User: The target is bacterial redox-active disulfide protein 2, and the binder is an antibody Fv. How does the starting design sit on it?

Target sequence: MEIRILGPGCPRCHEVEKRTINVLAQLSVAADVQKISDIKKIMEYSIIGTPGLVINGNVKCSGRIPSLEEIKRWIQEAVA

Starting design: VH: QVQLKESGPGLVAPSQSLSITCTVSGFSLLEYPINWVRQPPEKGLEWLGMIGEFGVTKYNSALKSRLSITKDNSKSQVFLKMNSLQTDDTARYYCAMIYETDDPDYWGQGTLVTVSA VL: NIMMTQSPSSLAVSAGEKVTMSCKSSQSLTEEYDDRAFLAWYQQKPGQSPKLLIYWGSTRYSGVPDRFTGSGSGTDFTLTINSVQTEDLAVYYCHQDYRGITFGGGTKLEIK

Predicted starting complex, target first:
């Protein structure tokens, strides 16, 4: 499972990373989690704004901090 | 250092359009959304709308038909246009950084726009 | 959409007194599995732009004195100033960012 966190390193982006790591730990799911902060690379994902959360190439959330329940659901869907 | 500065017409006649420019420095418009907020004299704050890093806009539903927010990333400028002005559109207009975290909290000084015949 | 109601509209107290003001939303600003509240408090001193005091319902923004305390959940939120200072003369606004952005009508704090 590949997870990409899109953002220029702002507090919102850090919060998304923190929540994502917490959910992965709760579910005992291994994932390759990387932050992408190069704006040109971020724009290639066609997101509406930062922070962005991308799981296996699919944009799950853009321009807001997702809830723990949303992240849990998206990770469980990606495992299934 | 982060700065936001509004520049507007000051006085506008009723039924005309308002154009205000927010010039930013110290950050890129590709890093942060910009919000517009107005405040009539001795009254409260009213959110008008915002433009995201990649050009997506959201507007106050009560005002949406009269508002347009655009930007020029290369000039570090955000533009507010409001049509069909009435005297009750008299307010101080702010551009601002409004977020849900410990992100930067910067507001411009605001520019006073008076709508009067 | 989400309406924000602040009360009282104004109040006057002596320096050193405790002040409490209310903000109520027309919809819940908290979710069962999320610890944050989508509510912030702003201070606007005379002739100045608004400044953030509290975000996520109870988290103080950097540099905000600890006499400012945010509390509440769901639809009911409170800003408390423990031992008001003369420089706290301002209008205080609550603000939601759960769906769009909405400010409350404000509470004006005056020092007797």
């Amino acid at each position: 499972m590949e997870i990409r966190i899109l953002g220029p390193g702002c507090p919102r982006c850090h919060e998304v990373e923190k929540r994502t790591i917490n959910v992965l730990a709760q579910l005992s799911v291994a994932a390759d989690v990387q932050k992408i902060s190069d704006i040109k690379k971020i724009m290639e994902y066609s997101i509406i704004g930062t922070p962005g959360l991308v799981i296996n190439g699919n944009v799950k959330c853009s321009g807001r901090i997702p809830s723990l329940e949303e992240i849990k659901r998206w990770i469980q869907e990606a495992v299934a | 250092q982060v700065q936001l500065k509004e520049s507007g017409p000051g006085l506008v006649a009723p039924s005309q359009s308002l154009s205000i420019t927010c010039t930013v420095s110290g950050f890129s418009l590709l890093e942060y959304p910009i919000n517009w907020v107005r405040q009539p004299p001795e009254k409260g704050l009213e959110w008008l709308g915002m433009i995201g890093e990649f050009g997506v806009t959201k507007y106050n539903s009560a005002l949406k038909s009269r508002l347009s927010i655009t930007k020029d990333n290369s000039k570090s400028q955000v533009f507010l246009k409001m049509n069909s002005l009435q005297t009750d559109d008299t307010a101080r207009y702010y551009c601002a950084m409004i977020y849900e975290t410990d992100d930067p909290d910067y507001w411009g000084q605001g520019t006073l726009v008076t709508v009067s015949a | 959409n989400i309406m924000m109601t602040q009360s009282p509209s104004s109040l006057a107290v002596s320096a050193g007194e405790k002040v409490t003001m209310s903000c109520k939303s027309s919809q819940s600003l908290t979710e069962e599995y999320d610890d944050r509240a989508f509510l912030a408090w702003y201070q606007q001193k005379p002739g100045q732009s608004p400044k953030l005091l509290i975000y996520w319902g109870s988290t103080r923004y950097s540099g905000v004195p600890d006499r400012f305390t945010g509390s509440g959940s769901g639809t009911d939120f409170t800003l408390t100033i423990n031992s008001v200072q003369t420089e706290d003369l301002a209008v205080y606004y609550c603000h939601q960012d759960y769906r769009g952005i909405t400010f409350g009508g404000g509470t004006k704090l005056e020092i007797k």

Expert: All structures and binding effects here are computed from a model of the interface, not measured. Numbering is sequential along each chain, with HC and LC marking the binder's heavy and light chains.

HC Phe54 lies against target Ile42, Met43 and the loop from Ile47 to Thr50. HC Glu53 hydrogen-bonds to target Thr50 and, like HC Asp103, forms a salt bridge with target Arg12. LC Asp34 pairs with target Arg19, while LC Arg36 reaches target Ile65.

User: What does the change LC R36E do?

Expert: The modelled interface deteriorates sharply. LC Arg36 hydrogen-bonds to the backbone of target Ile65 and rests against target Arg19 despite their like charges. Glutamate yields no reliable pose, perhaps because this arrangement depends on a hydrogen bond it cannot donate. The starting design remains the template, the best design so far, on which each step builds.

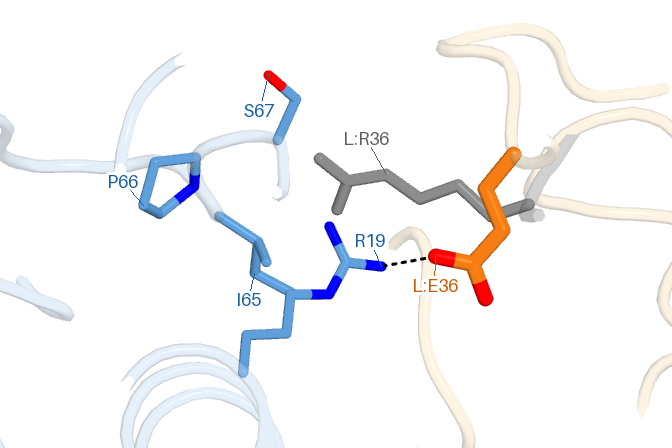
LC R36E beside target Arg19, Ile65, Pro66 and Ser67, with the old side chain gray, the new one orange and target residues blue. In every panel, a dashed line is a polar contact in that particular model; a bond that most other predictions lack is treated as absent in the text.

User: What about HC P33K/E53Q/F54I?

Expert: Predicted affinity is far lower, and the binder cannot be placed with confidence. In the template, HC Pro33 grazes target Arg12, HC Glu53 pairs with that arginine, and HC Phe54 covers a hydrophobic patch. A more positive charge near target Arg12 or the missing ring could be responsible, but this step cannot separate them.

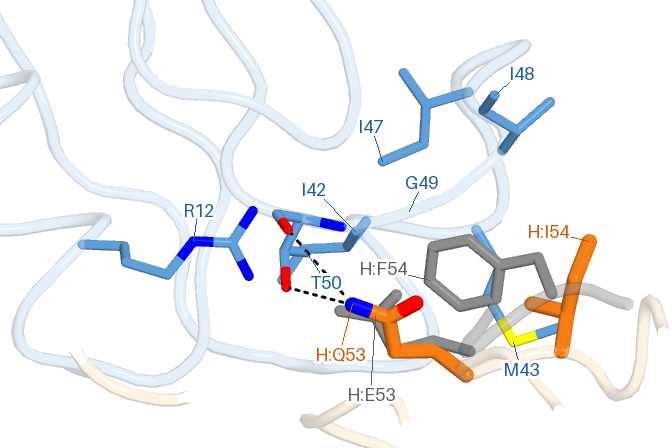
HC F54I and E53Q with target Arg12, Ile42, Met43 and Ile47 to Thr50.

User: And HC T101W?

Expert: It makes predicted affinity much lower. HC Thr101 sits against target Arg12, whereas the tryptophan variant has no dependable pose. The large indole may not fit there.

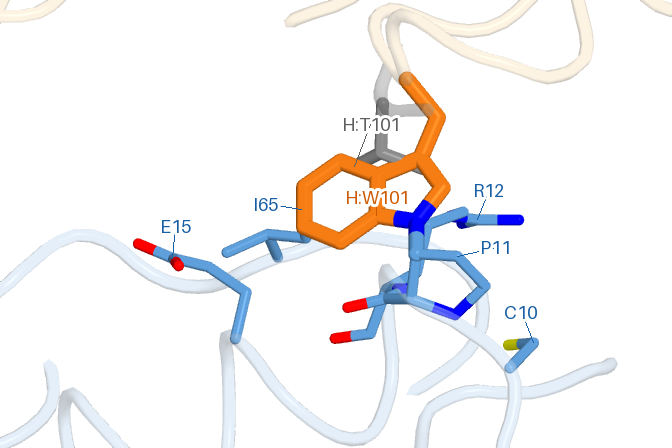
HC T101W near target Cys10, Pro11, Arg12, Glu15 and Ile65.

User: How does LC R36K fare?

Expert: The modelled interface deteriorates badly, leaving no trustworthy pose. Lysine keeps the charge, so charge alone seems insufficient. In this template, arginine's reach and shape may matter for meeting the backbone of target Ile65.

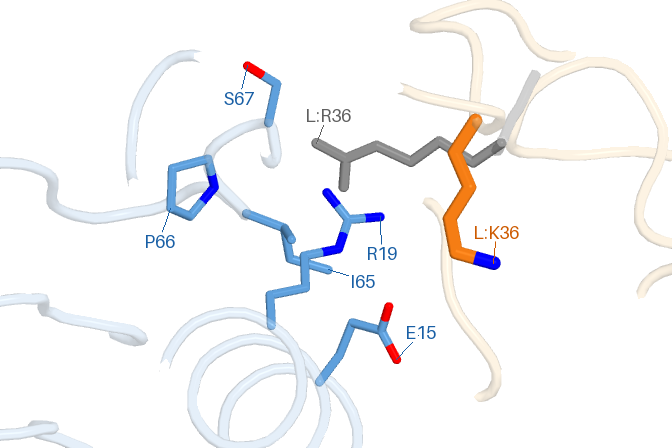
LC R36K with target Glu15, Arg19 and Ile65 to Ser67.

User: What happens with HC D103P?

Expert: Predicted affinity is about the same, so the template stays. HC Asp103 touches target Pro11 and pairs with target Arg12, while proline makes no consistent contact. The HC Glu53 salt bridge also goes, as does packing by HC Glu100 and Thr101. However, HC Tyr32 and Tyr99 now meet target Pro11, and HC Ile98 meets target Arg12, which may compensate.

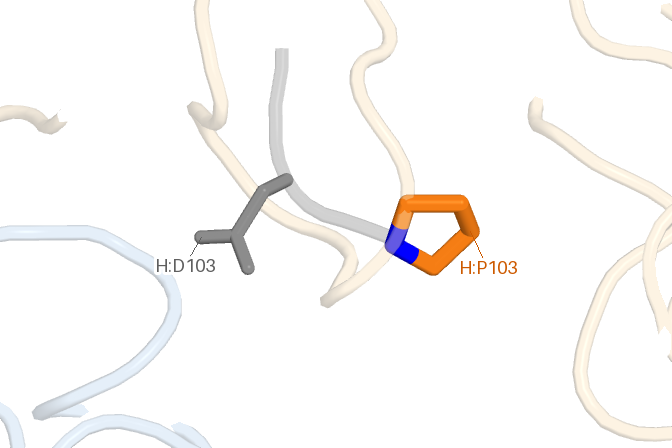
HC D103P, with the old binder laid onto the new pose and no target residue near enough to draw.

User: What does LC Y33R do?

Expert: Predicted affinity is far lower. LC Tyr33 leans on target Glu69, and although arginine could in principle pair with that acid, no convincing pose emerges. Opposite charge apparently does not replace the ring's packing.

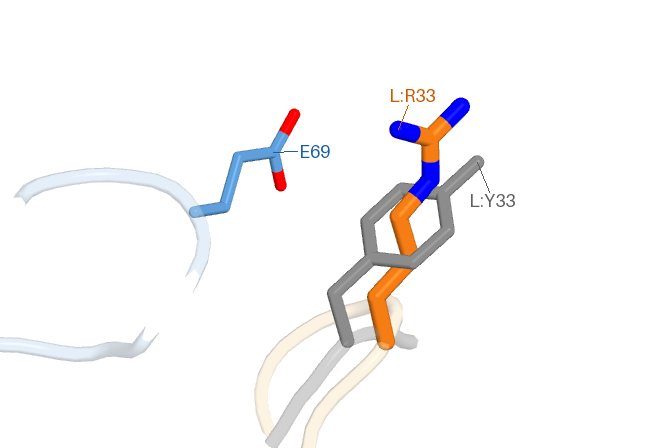
LC Y33R near target Glu69, with the variant laid onto the template's pose.

User: And HC T101F/D103E together with LC R36K?

Expert: The modelled interface deteriorates severely. The original HC residues both contact target Arg12, and LC Arg36 bonds to target Ile65, but the variant's placement is too uncertain to describe new contacts. LC R36K is already very damaging alone, so this says little about either HC change.

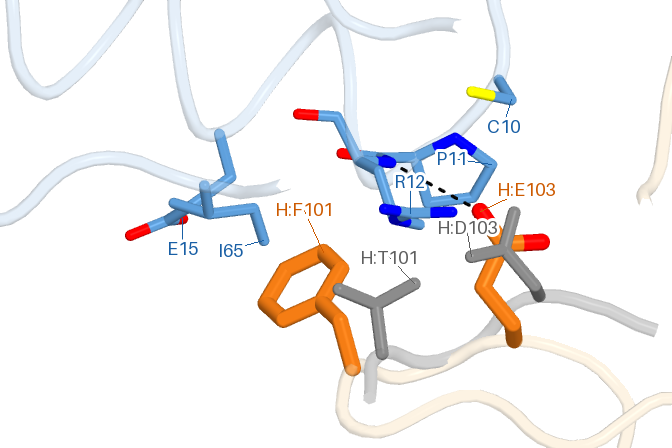
HC D103E and T101F with target Cys10, Pro11, Arg12, Glu15 and Ile65.

User: How about HC F54L?

Expert: Leucine gives much lower predicted affinity and no reliable pose. HC Phe54 spreads across target Ile42, Met43 and the neighbouring loop. Since leucine is also hydrophobic, the patch probably needs the breadth of a flat ring.

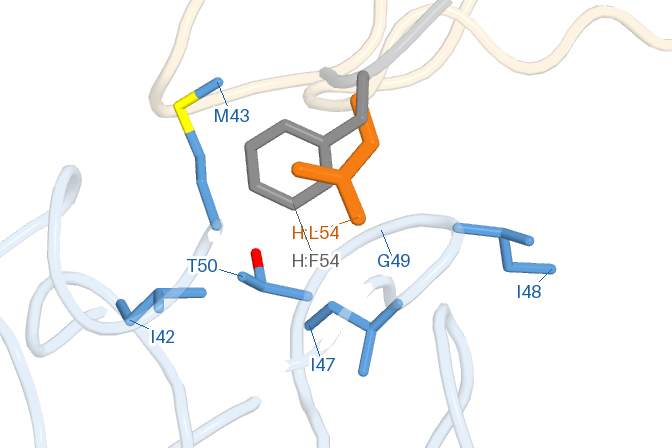
HC F54L laid onto the template's pose, with target Ile42, Met43 and Ile47 to Thr50.

User: What comes of HC Y32Q/E53D/I98G?

Expert: The modelled interface improves, and this becomes the template. HC Tyr32 rests on target Cys10, whereas glutamine only brushes it and target Arg12. HC Asp53 keeps the contact with target Gly49 and the hydrogen bonds to target Thr50, but gives up the salt bridge to target Arg12.

That arginine now hydrogen-bonds to the backbone of HC Gly98, where isoleucine makes no lasting contact, and pairs with HC Asp102. HC Asp102 also meets target Arg64, and HC Tyr99 meets target Pro11, while HC Phe54, Glu100 and Thr101 lose some packing. Glycine may let the loop resettle around target Arg12, though no single change can be credited.

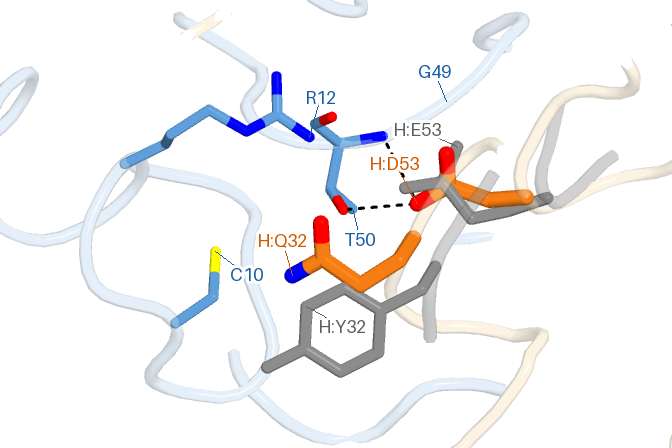
HC E53D and Y32Q with target Cys10, Arg12, Gly49 and Thr50.

User: What about HC L30I/D53Y with LC Y33F?

Expert: Predicted affinity is far lower than the new template's. HC Tyr53 touches target Met43 and makes a backbone hydrogen bond with target Ile48, but the aspartate's bonds to target Thr50 vanish, and HC Phe54 slips off target Ile42 and Gly49. HC position 30 and LC position 33 only skim the target before and after. That suggests HC D53Y is the cause, without isolating it.

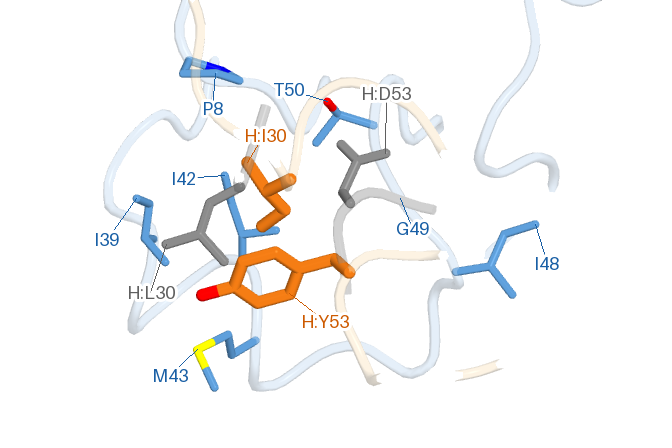
HC D53Y and L30I with target Pro8, Ile39, Ile42, Met43 and Ile48 to Thr50.

User: And HC G52F?

Expert: Predicted affinity is higher, and the change is carried forward. Glycine has no consistent contact, while HC Phe52 lies against target Ile48 and Gly63. The ring appears to fill unused space, extending the hydrophobic contact without displacing its neighbours.

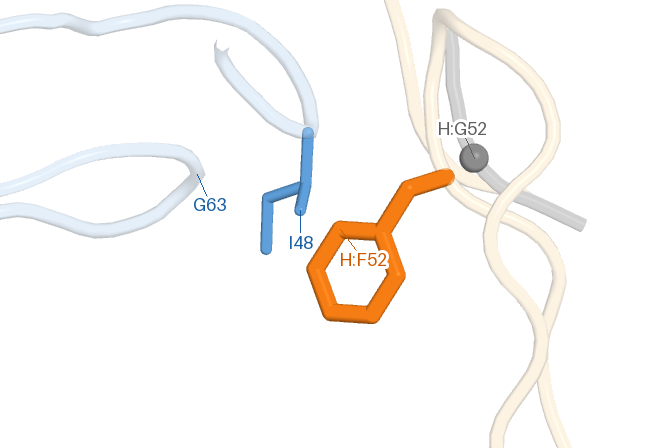
HC G52F with target Ile48 and Gly63.

User: How does HC D103E fare?

Expert: The modelled interface is essentially unchanged, and the template keeps aspartate. Neither acid holds a contact with the target in this design, so the extra length presumably has little to affect.

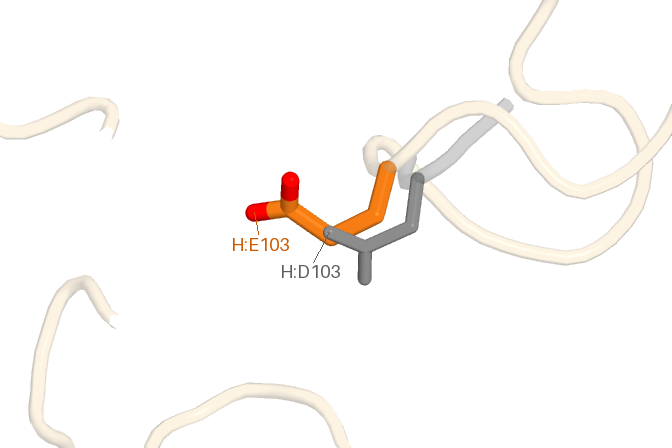
HC D103E, with no target residue close enough to show.

User: What does LC R36E do on this template?

Expert: The modelled interface improves, so the template takes the change. Here LC Arg36 bonds to the backbone of target Ile65 but sits near the like charge of target Arg64. Glutamate instead forms a salt bridge with target Arg19 and a hydrogen bond to the backbone of target Leu68, and LC Asp34 gains contact with target Glu69.

The same change is very harmful in the starting design. The intervening HC changes may anchor the binder well enough, or shift it far enough, for this position to trade partners.

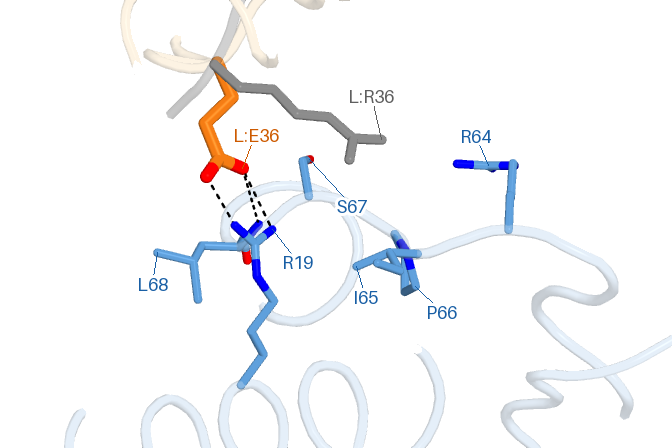
LC R36E with target Arg19 and Arg64 to Leu68.

User: What happens with HC E31T?

Expert: Predicted affinity holds about level, and the change is not kept. Both residues touch target Pro8 and hydrogen-bond to target Thr50 through their own backbone, which probably explains the tolerance.

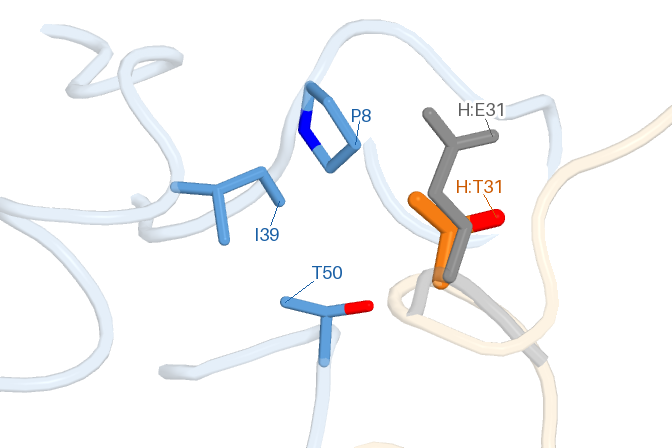
HC E31T with target Pro8, Ile39 and Thr50.

User: How about HC D102Y?

Expert: The modelled interface deteriorates greatly. HC Asp102 pairs with target Arg12, lies against target Arg64 and Ile65, and hydrogen-bonds to the latter's backbone. Tyrosine touches target Gly63 and Arg64 but makes neither polar link. Target Arg12 also switches from the backbone of HC Gly98 to that of HC Glu31, suggesting that the small acid holds it in place.

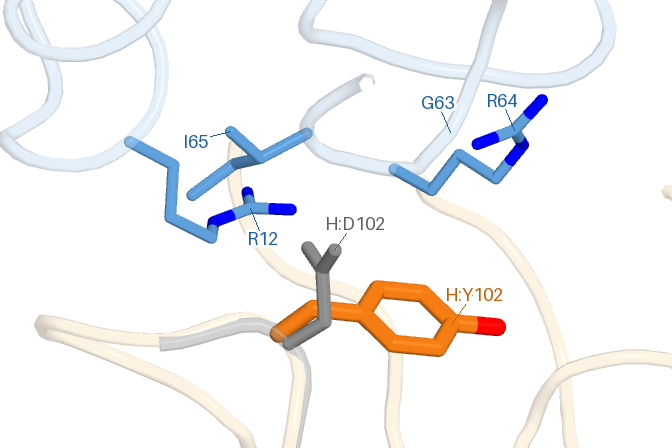
HC D102Y with target Arg12, Gly63, Arg64 and Ile65.

User: Which design is best overall?

Expert: It carries HC Y32Q/G52F/E53D/I98G and LC R36E. Its predicted affinity is far higher than the starting design's, and its interface is modelled with confidence.

Final design: VH: QVQLKESGPGLVAPSQSLSITCTVSGFSLLEQPINWVRQPPEKGLEWLGMIFDFGVTKYNSALKSRLSITKDNSKSQVFLKMNSLQTDDTARYYCAMGYETDDPDYWGQGTLVTVSA VL: NIMMTQSPSSLAVSAGEKVTMSCKSSQSLTEEYDDEAFLAWYQQKPGQSPKLLIYWGSTRYSGVPDRFTGSGSGTDFTLTINSVQTEDLAVYYCHQDYRGITFGGGTKLEIK

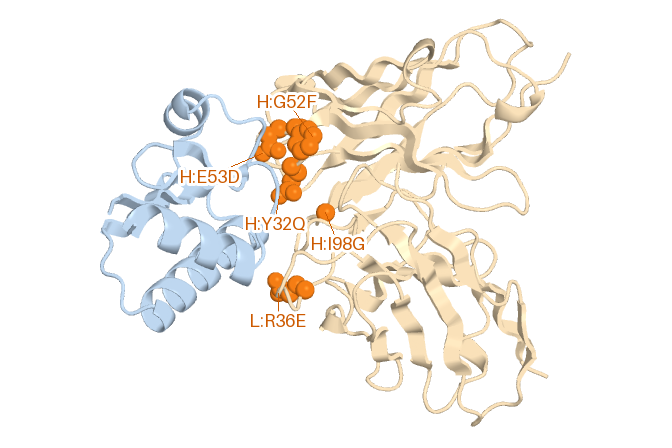
The final complex, with the target pale blue, the binder pale orange and side chains that differ from the start as orange spheres.

User: So what does this target want from a binder?

Expert: The predictions favor aromatic rings at HC positions 52 and 54, covering the hydrophobic surface around target Ile48, with an acid at HC position 53 hydrogen-bonding to target Thr50. They also favor meeting the target's arginines with acids. HC Asp102 takes target Arg12, alongside the backbone of HC Gly98, and LC Glu36 takes target Arg19, though that glutamate helps only with the HC changes in place. HC positions 31 and 103 tolerate the single changes tried.

The predictions disfavor leucine at HC position 54, tyrosine at HC position 102 and probably tyrosine at HC position 53. In the starting design, they also disfavor tryptophan at HC position 101, arginine at LC position 33 and lysine at LC position 36. A complementary charge is expected to help only when the surrounding interface positions it to reach its partner.